Client: A tryptophan sits in one strand of this site on SCP2, a Geodermatophilus stress response protein. How does my 81-residue minibinder meet it?

The target, possibly a single domain: MTTLVRGANAPLRTASSPAPAQVRVELAWRGSGAPAALVAVACDGRGRALSPAHQVTWTCPTPTASGERFELLVDLATTPDDVVSVAFALEVSGPSVRSLVGLTATVRTGSTGEPLVAYPVEDLPDAPSVLVTEVYRRSGEWKVRAVGQGVSQGRIEFFRSVGLSG

The starting binder: MALTETTPAGVALTLEFDEPDEGLAVELEVRVGGEIKSVRLSSDLSRAERRRRFRELIRSVPGVTSLADLSLRLRFERPRR

Modelled complex:
Amino acid sequence: MTTLVRGANAPLRTASSPAPAQVRVELAWRGSGAPAALVAVACDGRGRALSPAHQVTWTCPTPTASGERFELLVDLATTPDDVVSVAFALEVSGPSVRSLVGLTATVRTGSTGEPLVAYPVEDLPDAPSVLVTEVYRRSGEWKVRAVGQGVSQGRIEFFRSVGLSG
Amino acid sequence: MALTETTPAGVALTLEFDEPDEGLAVELEVRVGGEIKSVRLSSDLSRAERRRRFRELIRSVPGVTSLADLSLRLRFERPRR
Repeated sequence: MTTLVRGANAPLRTASSPAPAQVRVELAWRGSGAPAALVAVACDGRGRALSPAHQVTWTCPTPTASGERFELLVDLATTPDDVVSVAFALEVSGPSVRSLVGLTATVRTGSTGEPLVAYPVEDLPDAPSVLVTEVYRRSGEWKVRAVGQGVSQGRIEFFRSVGLSG
Repeated sequence: MALTETTPAGVALTLEFDEPDEGLAVELEVRVGGEIKSVRLSSDLSRAERRRRFRELIRSVPGVTSLADLSLRLRFERPRR
């Protein structure tokens, strides 16, 4: 398993899983607090959403005391060629994503759960949203990028950056 | 479209997406106590049917207490030809 720092990337493969057909992308954090939403957007080679339908938002408006996670499965082997990346962002209804204590993105194989990459998002930005990570392909290979970039105007700004009206 | 249901433990879960006739399929998976249940919530289903399926899934597993018990599968549908 490869551990990333902000700005780094790694291929989504190991010797035992050289071309995983699917991966699990987990965004997990500790602590109780503000409701959170995951936003995932599928983008083309220009970094723009393929259509308004190429997005999903998942929210939990009543958080628990123990911490939360979002897990998304992406079927890499069946992804159409015009989908070049999937961006994963989090938004909190509280004042800042800094409430997401210990936020870590972990990518595993979908078949066995073998860990491929972890990105602990240290030094979280003081913003209502954070673009955490991107799963993308380049030269026929799927990779993951550690982004960790704050989105100071929240989900609206993120949607605008990928060509959606939000 | 927004789908909201309250789990047996009193947790409100909301899933929002915008799905035209093609593009992105969504499957919701619940994994609790070694049990795995899933439901397809794709755009070929009516809004009422997607809401009914979401409710049935969330209420069918009494151990569901938070988002940690759920996974969402993103599947990209090829255009119909």

Consultant: That is the target's Trp58, contacted by binder Leu67, Leu70 and Leu72. On either side, binder strands pair with target strands, at Thr57 and Thr59 and at Glu71 and Leu73. All structures and outcomes here are computed predictions, plausible but unverified by measurement.

Client: The substitutions are all in the binder, and the starting design is the current lead. Does Leu13→Pro/Asp18→Tyr lose or gain affinity?

Consultant: Neither, by prediction, so the lead stays. Strand position 13 only grazes the target with either residue. In the loop, Tyr18 rests against target Gln55, which the aspartate merely brushed, while binder Leu74 loses contact with target Val56.

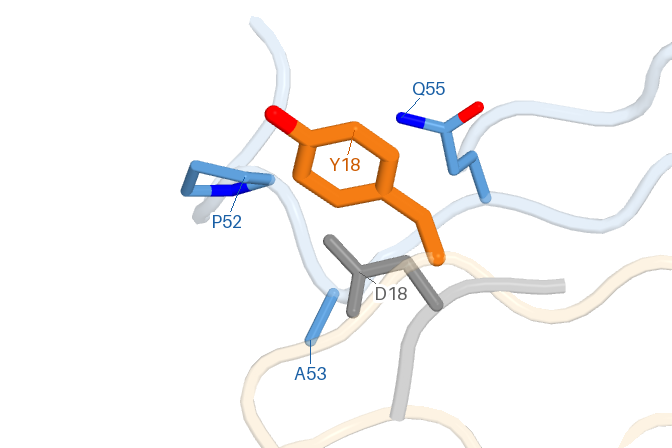
Asp18→Tyr near target Pro52, Ala53 and Gln55, with the old side chain gray, the new one orange and the target blue. Throughout, dashed lines are the polar contacts of just the one model drawn; the text follows the consensus of the predictions, so the two can differ.

Client: Does Ala12→Glu/Glu29→Ile bind less well than the current lead?

Consultant: No, it is predicted to bind better and becomes the lead. Ala12 lay against target Pro61, whereas Glu12 only skims Pro61 and Thr62. Ile29 lightly touches target Leu73, where the glutamate had no stable contact. Binder Leu70 gains a backbone hydrogen bond to target Arg69, but other contacts disappear, and neither substitution can be credited alone.

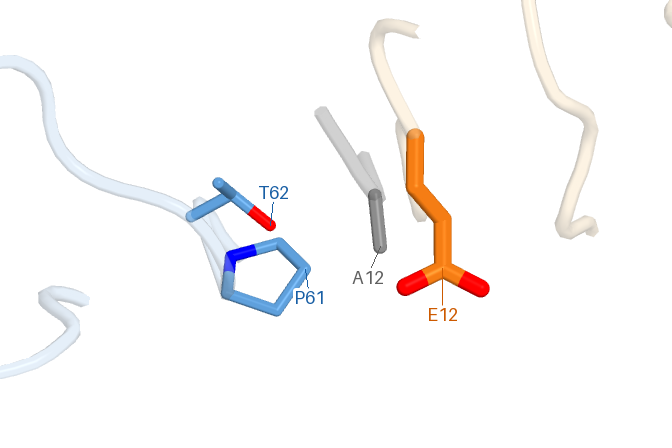
Ala12→Glu beside target Pro61 and Thr62.

Client: Does Leu24→Ile/Ala68→Gly outperform the current lead?

Consultant: No, they are expected to perform alike, and neither substitution is kept. Ile24 retains the leucine's packing against target His54 and Gln55 but lacks its backbone pairing with Ala53. Gly68 keeps a backbone hydrogen bond to target Arg69 and adds one to Glu68. Gains and losses may cancel.

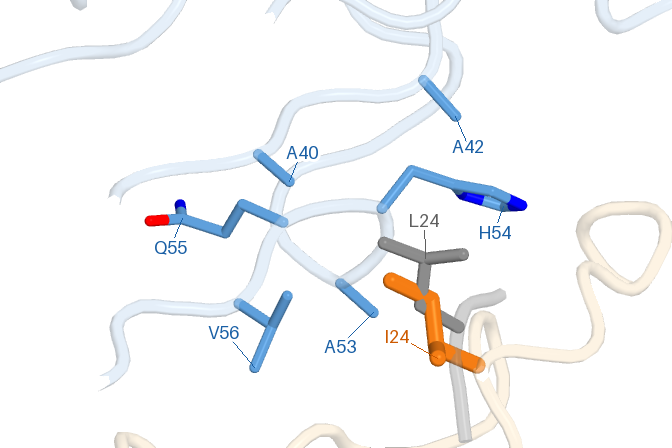
Leu24→Ile near target Ala53, His54, Gln55 and Val56.

Client: Which way does affinity move with Glu12→Tyr/Leu24→Gln?

Consultant: Sharply down, in the prediction, and the variant has no reliable placement on the target. It puts a large ring at the margin near target Pro61 and a polar amide where leucine lay against target His54 and Gln55. Either could be responsible.

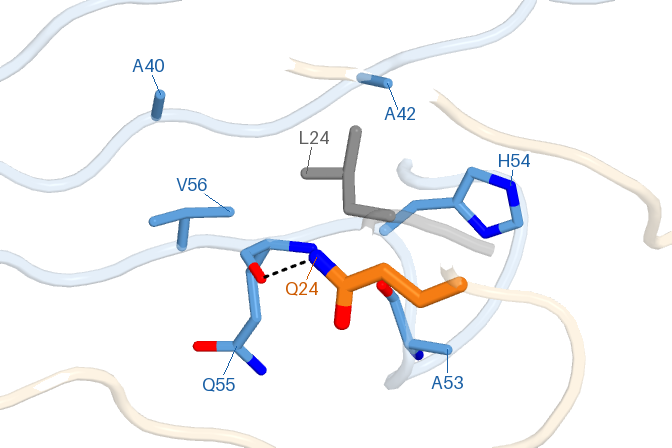
Leu24→Gln with target Ala40, Ala42 and Ala53 through Val56.

Client: Is Asp21→Glu a weaker binder than the current lead?

Consultant: No, it should bind about as well, so the lead stands. Loop residue Asp21 hardly reached target Ala53, and the longer glutamate finds no lasting partner. A salt bridge between binder Arg31 and target Glu71 goes too, with little apparent cost.

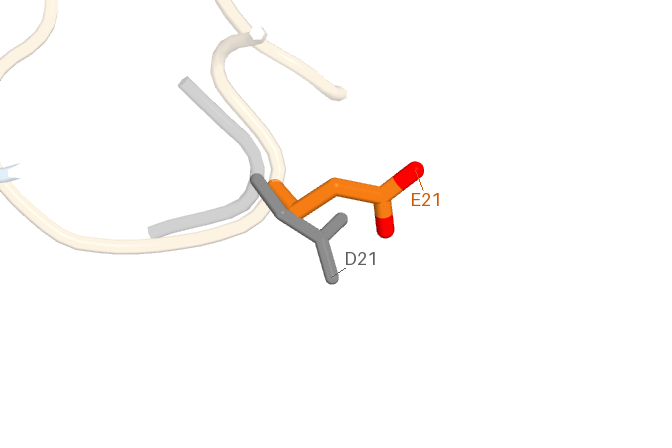
Asp21→Glu, with no target residue near enough to draw.

Client: Does Leu24→Met/Leu72→Thr beat the current lead?

Consultant: No, it is predicted to fall far short, with no trustworthy bound structure. Leu72 leans on target Trp58 while its backbone pairs with Glu71 and Leu73. A smaller, polar threonine would plausibly cover that ring poorly, but methionine also replaces the leucine beside target His54, so the cause remains open.

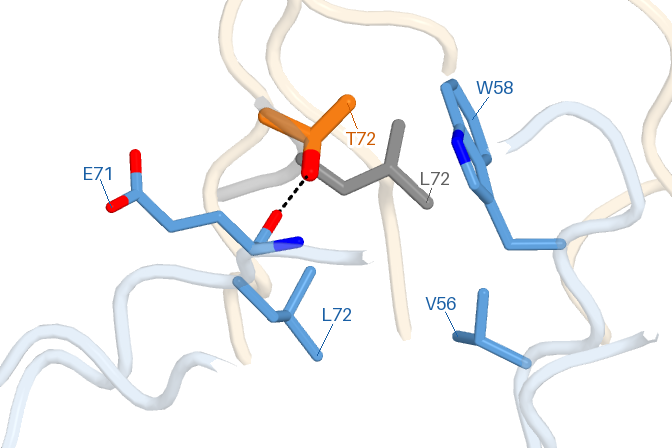
Leu72→Thr among target Val56, Trp58, Glu71 and Leu72.

Client: Is affinity gained or lost with Leu24→His/Arg73→His?

Consultant: Lost, according to the model. His73 still touches target Leu73, but offers Asp75 a hydrogen bond in place of arginine's salt bridge. His24 shifts its packing from target His54 and Gln55 to Ala53. A mostly uncharged histidine may suit Asp75 less well, though this trial cannot separate the substitutions.

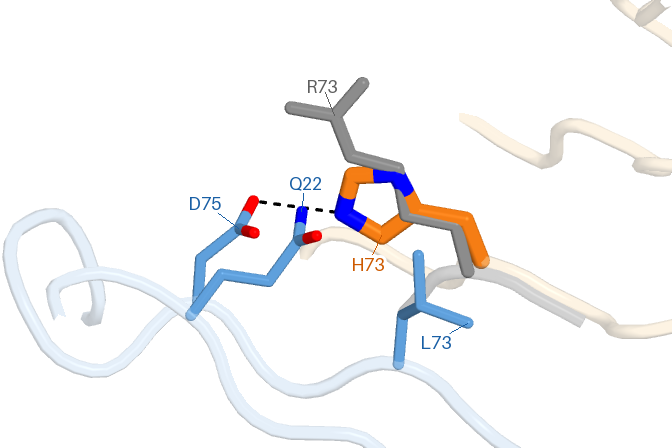
Arg73→His near target Gln22, Leu73 and Asp75.

Client: Does Glu16→Tyr/Gly23→Gln bind less well?

Consultant: Yes, far less well, as modelled. Tyr16 preserves the backbone pairing with target Thr57 and adds packing against Thr57 and Thr59. Gln23 just brushes target His54, much as the loop glycine did. Binder Leu70 loses its hydrogen bond to target Arg69, but these contacts do not explain so large a drop.

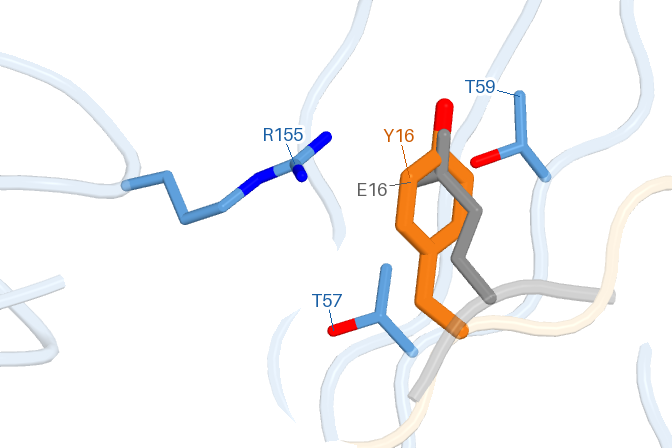
Glu16→Tyr with target Thr57, Thr59 and Arg155.

Client: Does Asp18→Val do better than the current lead?

Consultant: No, the two are predicted to be about level, and Asp18 stays. Valine exchanges the aspartate's hydrogen bond to target Gln55 for packing against Pro52, Ala53 and Gln55. This loop position seems to accept polar or nonpolar contact.

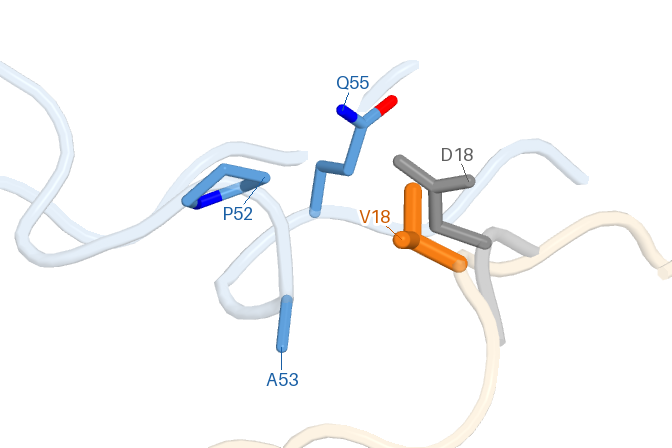
Asp18→Val beside target Pro52, Ala53 and Gln55.

Client: Does Glu12→Phe raise or lower affinity?

Consultant: It lowers the predicted affinity. Glutamate grazed target Pro61 and Thr62, while phenylalanine makes no consistent contact. An exposed ring with nothing to cover may be a liability, which would also fit the earlier variant carrying Tyr12.

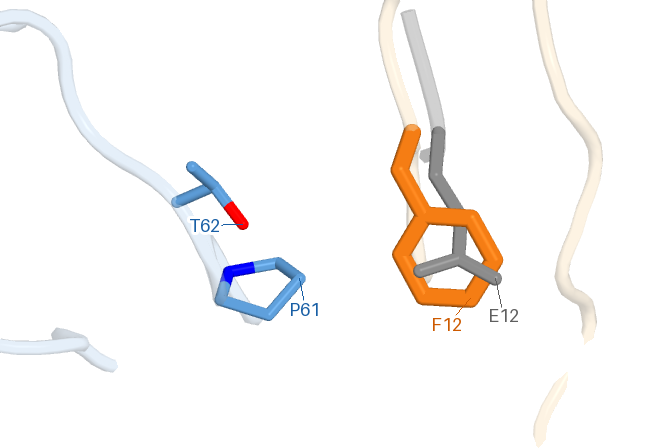
Glu12→Phe near target Pro61 and Thr62.

Client: Is binding weaker with Phe76→Arg?

Consultant: Yes, the prediction is much weaker, and no dependable complex emerges. Phe76, at the end of its strand, nestles against target Ala42, Thr79, Pro80 and Val83. That largely nonpolar patch probably suits a hydrophobic ring and resists a charge, despite the aspartates nearby.

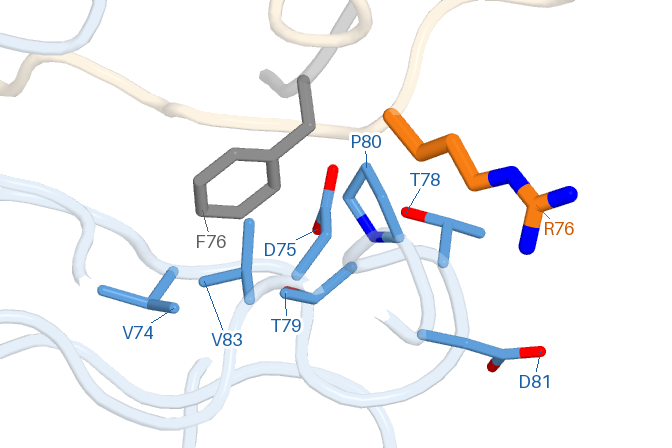
Phe76→Arg with target Asp75, Thr79, Pro80, Asp81 and Val83.

Client: Does Leu74→Gln outperform the current lead?

Consultant: No, it is computed to underperform by a wide margin, and its position on the target becomes uncertain. Binder Leu74 packs against the target's Leu72 and pairs backbones with target Leu73. Glutamine could in principle keep that pairing, so the likelier problem is a polar amide in a greasy seam.

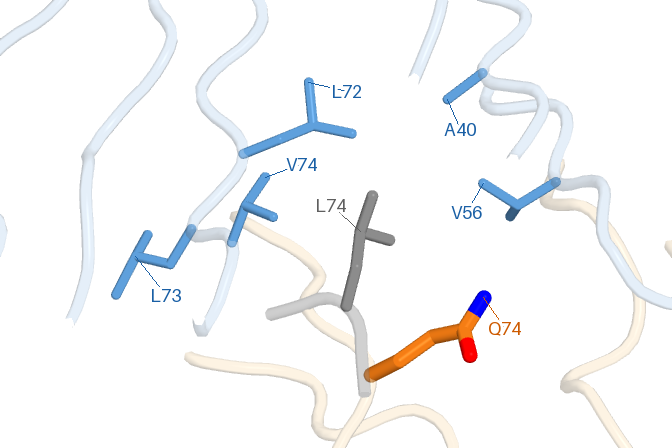
Leu74→Gln overlaid on the earlier design's pose, with target Val56, Leu72, Leu73 and Val74.

Client: What about Glu16→Asp/Leu70→Pro, a gain or a loss?

Consultant: A large predicted loss, with no credible binding geometry. Glu16 pairs with target Thr57 through its backbone, and Leu70 contacts target Trp58 and hydrogen-bonds to Arg69. Proline lacks a backbone NH, and aspartate is a poor strand former, so either might unsettle the pairing.

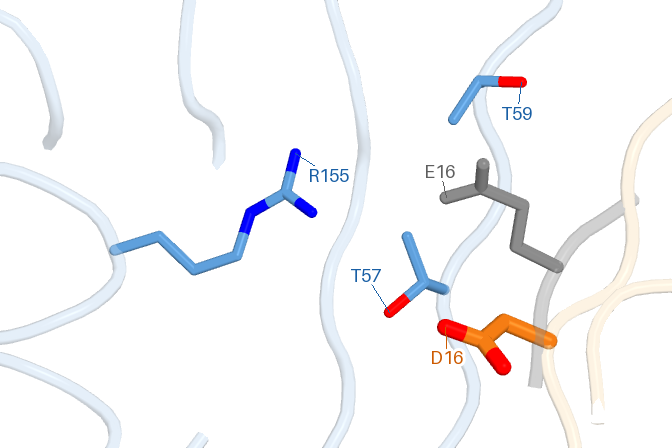
Glu16→Asp near target Thr57, Thr59 and Arg155.

Client: Does Leu67→Asn bind less well than the current lead?

Consultant: No, it is expected to bind better and takes over as lead. The loop leucine lay against target Trp58, Cys60 and Phe70. Asparagine keeps those contacts and adds hydrogen bonds to Trp58 and to the backbone of Arg69, while its own backbone bonds to Glu68. A small amide apparently satisfies polar groups that leucine's side chain cannot.

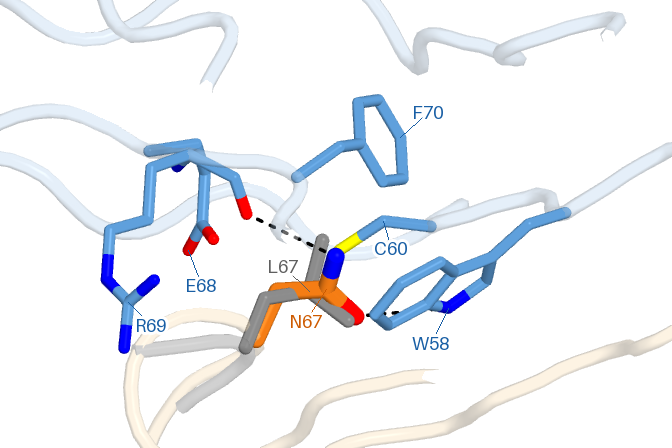
Leu67→Asn among target Trp58, Cys60, Glu68, Arg69 and Phe70.

Client: Does Asp18→Glu/Ala25→Asp outperform that lead?

Consultant: Yes, it is predicted to, and both substitutions are kept. In the Asn67 design, Asp18 rests on target Pro52, and the longer Glu18 also reaches Ala53. Strand position 25 has no persistent target contact before or after. The extra reach may help, but the contact change is modest and neither substitution is tested alone.

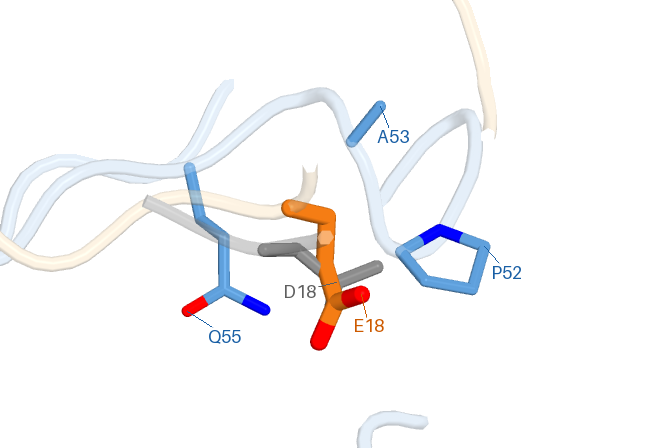
Asp18→Glu beside target Pro52, Ala53 and Gln55.

Client: Which design is best overall?

Consultant: That last one, carrying Ala12→Glu/Asp18→Glu/Ala25→Asp/Glu29→Ile/Leu67→Asn. It is predicted to bind far better than the starting design, with a confidently modelled interface.

Its sequence: MALTETTPAGVELTLEFEEPDEGLDVELIVRVGGEIKSVRLSSDLSRAERRRRFRELIRSVPGVTSNADLSLRLRFERPRR

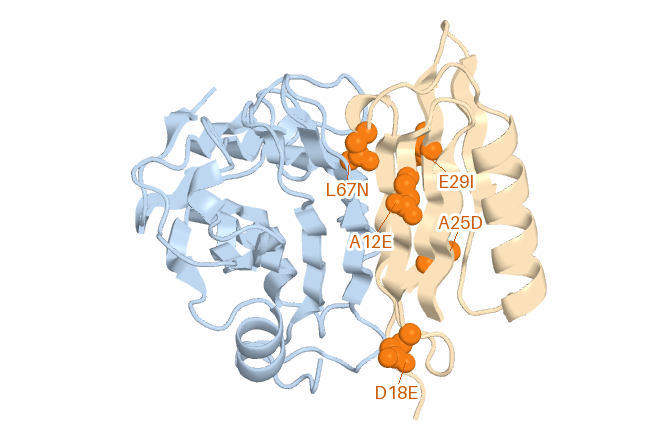
The final complex, with the target pale blue, the binder pale orange and the side chains that differ from the start as orange spheres.

Client: So what does this target want from a binder?

Consultant: The predictions favor strands paired along both sides of the site: binder Thr14 and Glu16 with target Thr59 and Thr57, and binder Leu72 and Leu74 with the stretch from target Glu71 to Asp75. Between them they favor hydrophobic side chains, with Leu15, Leu70 and Leu72 on target Trp58, Phe17, Leu24 and Leu74 on target Val56, and Phe76 by target Ala42. The evidence is clearest for Leu74 and Phe76, each changed alone.

Polar residues are favored where they find partners, notably Asn67 beside target Trp58 and the Arg69 backbone. The best model also pairs binder Arg31, Arg73 and Arg78 with target Glu71, Asp75 and Asp82, though the Arg31 bridge seems dispensable. Binder positions 18 and 21 look tolerant.

The predictions argue against glutamine at 74, arginine at 76 and an aromatic ring at 12. Less certainly, since these come in pairs of substitutions, they discourage proline at 70, threonine at 72, histidine at 73, polar residues at 24 and replacing Glu16 or Gly23.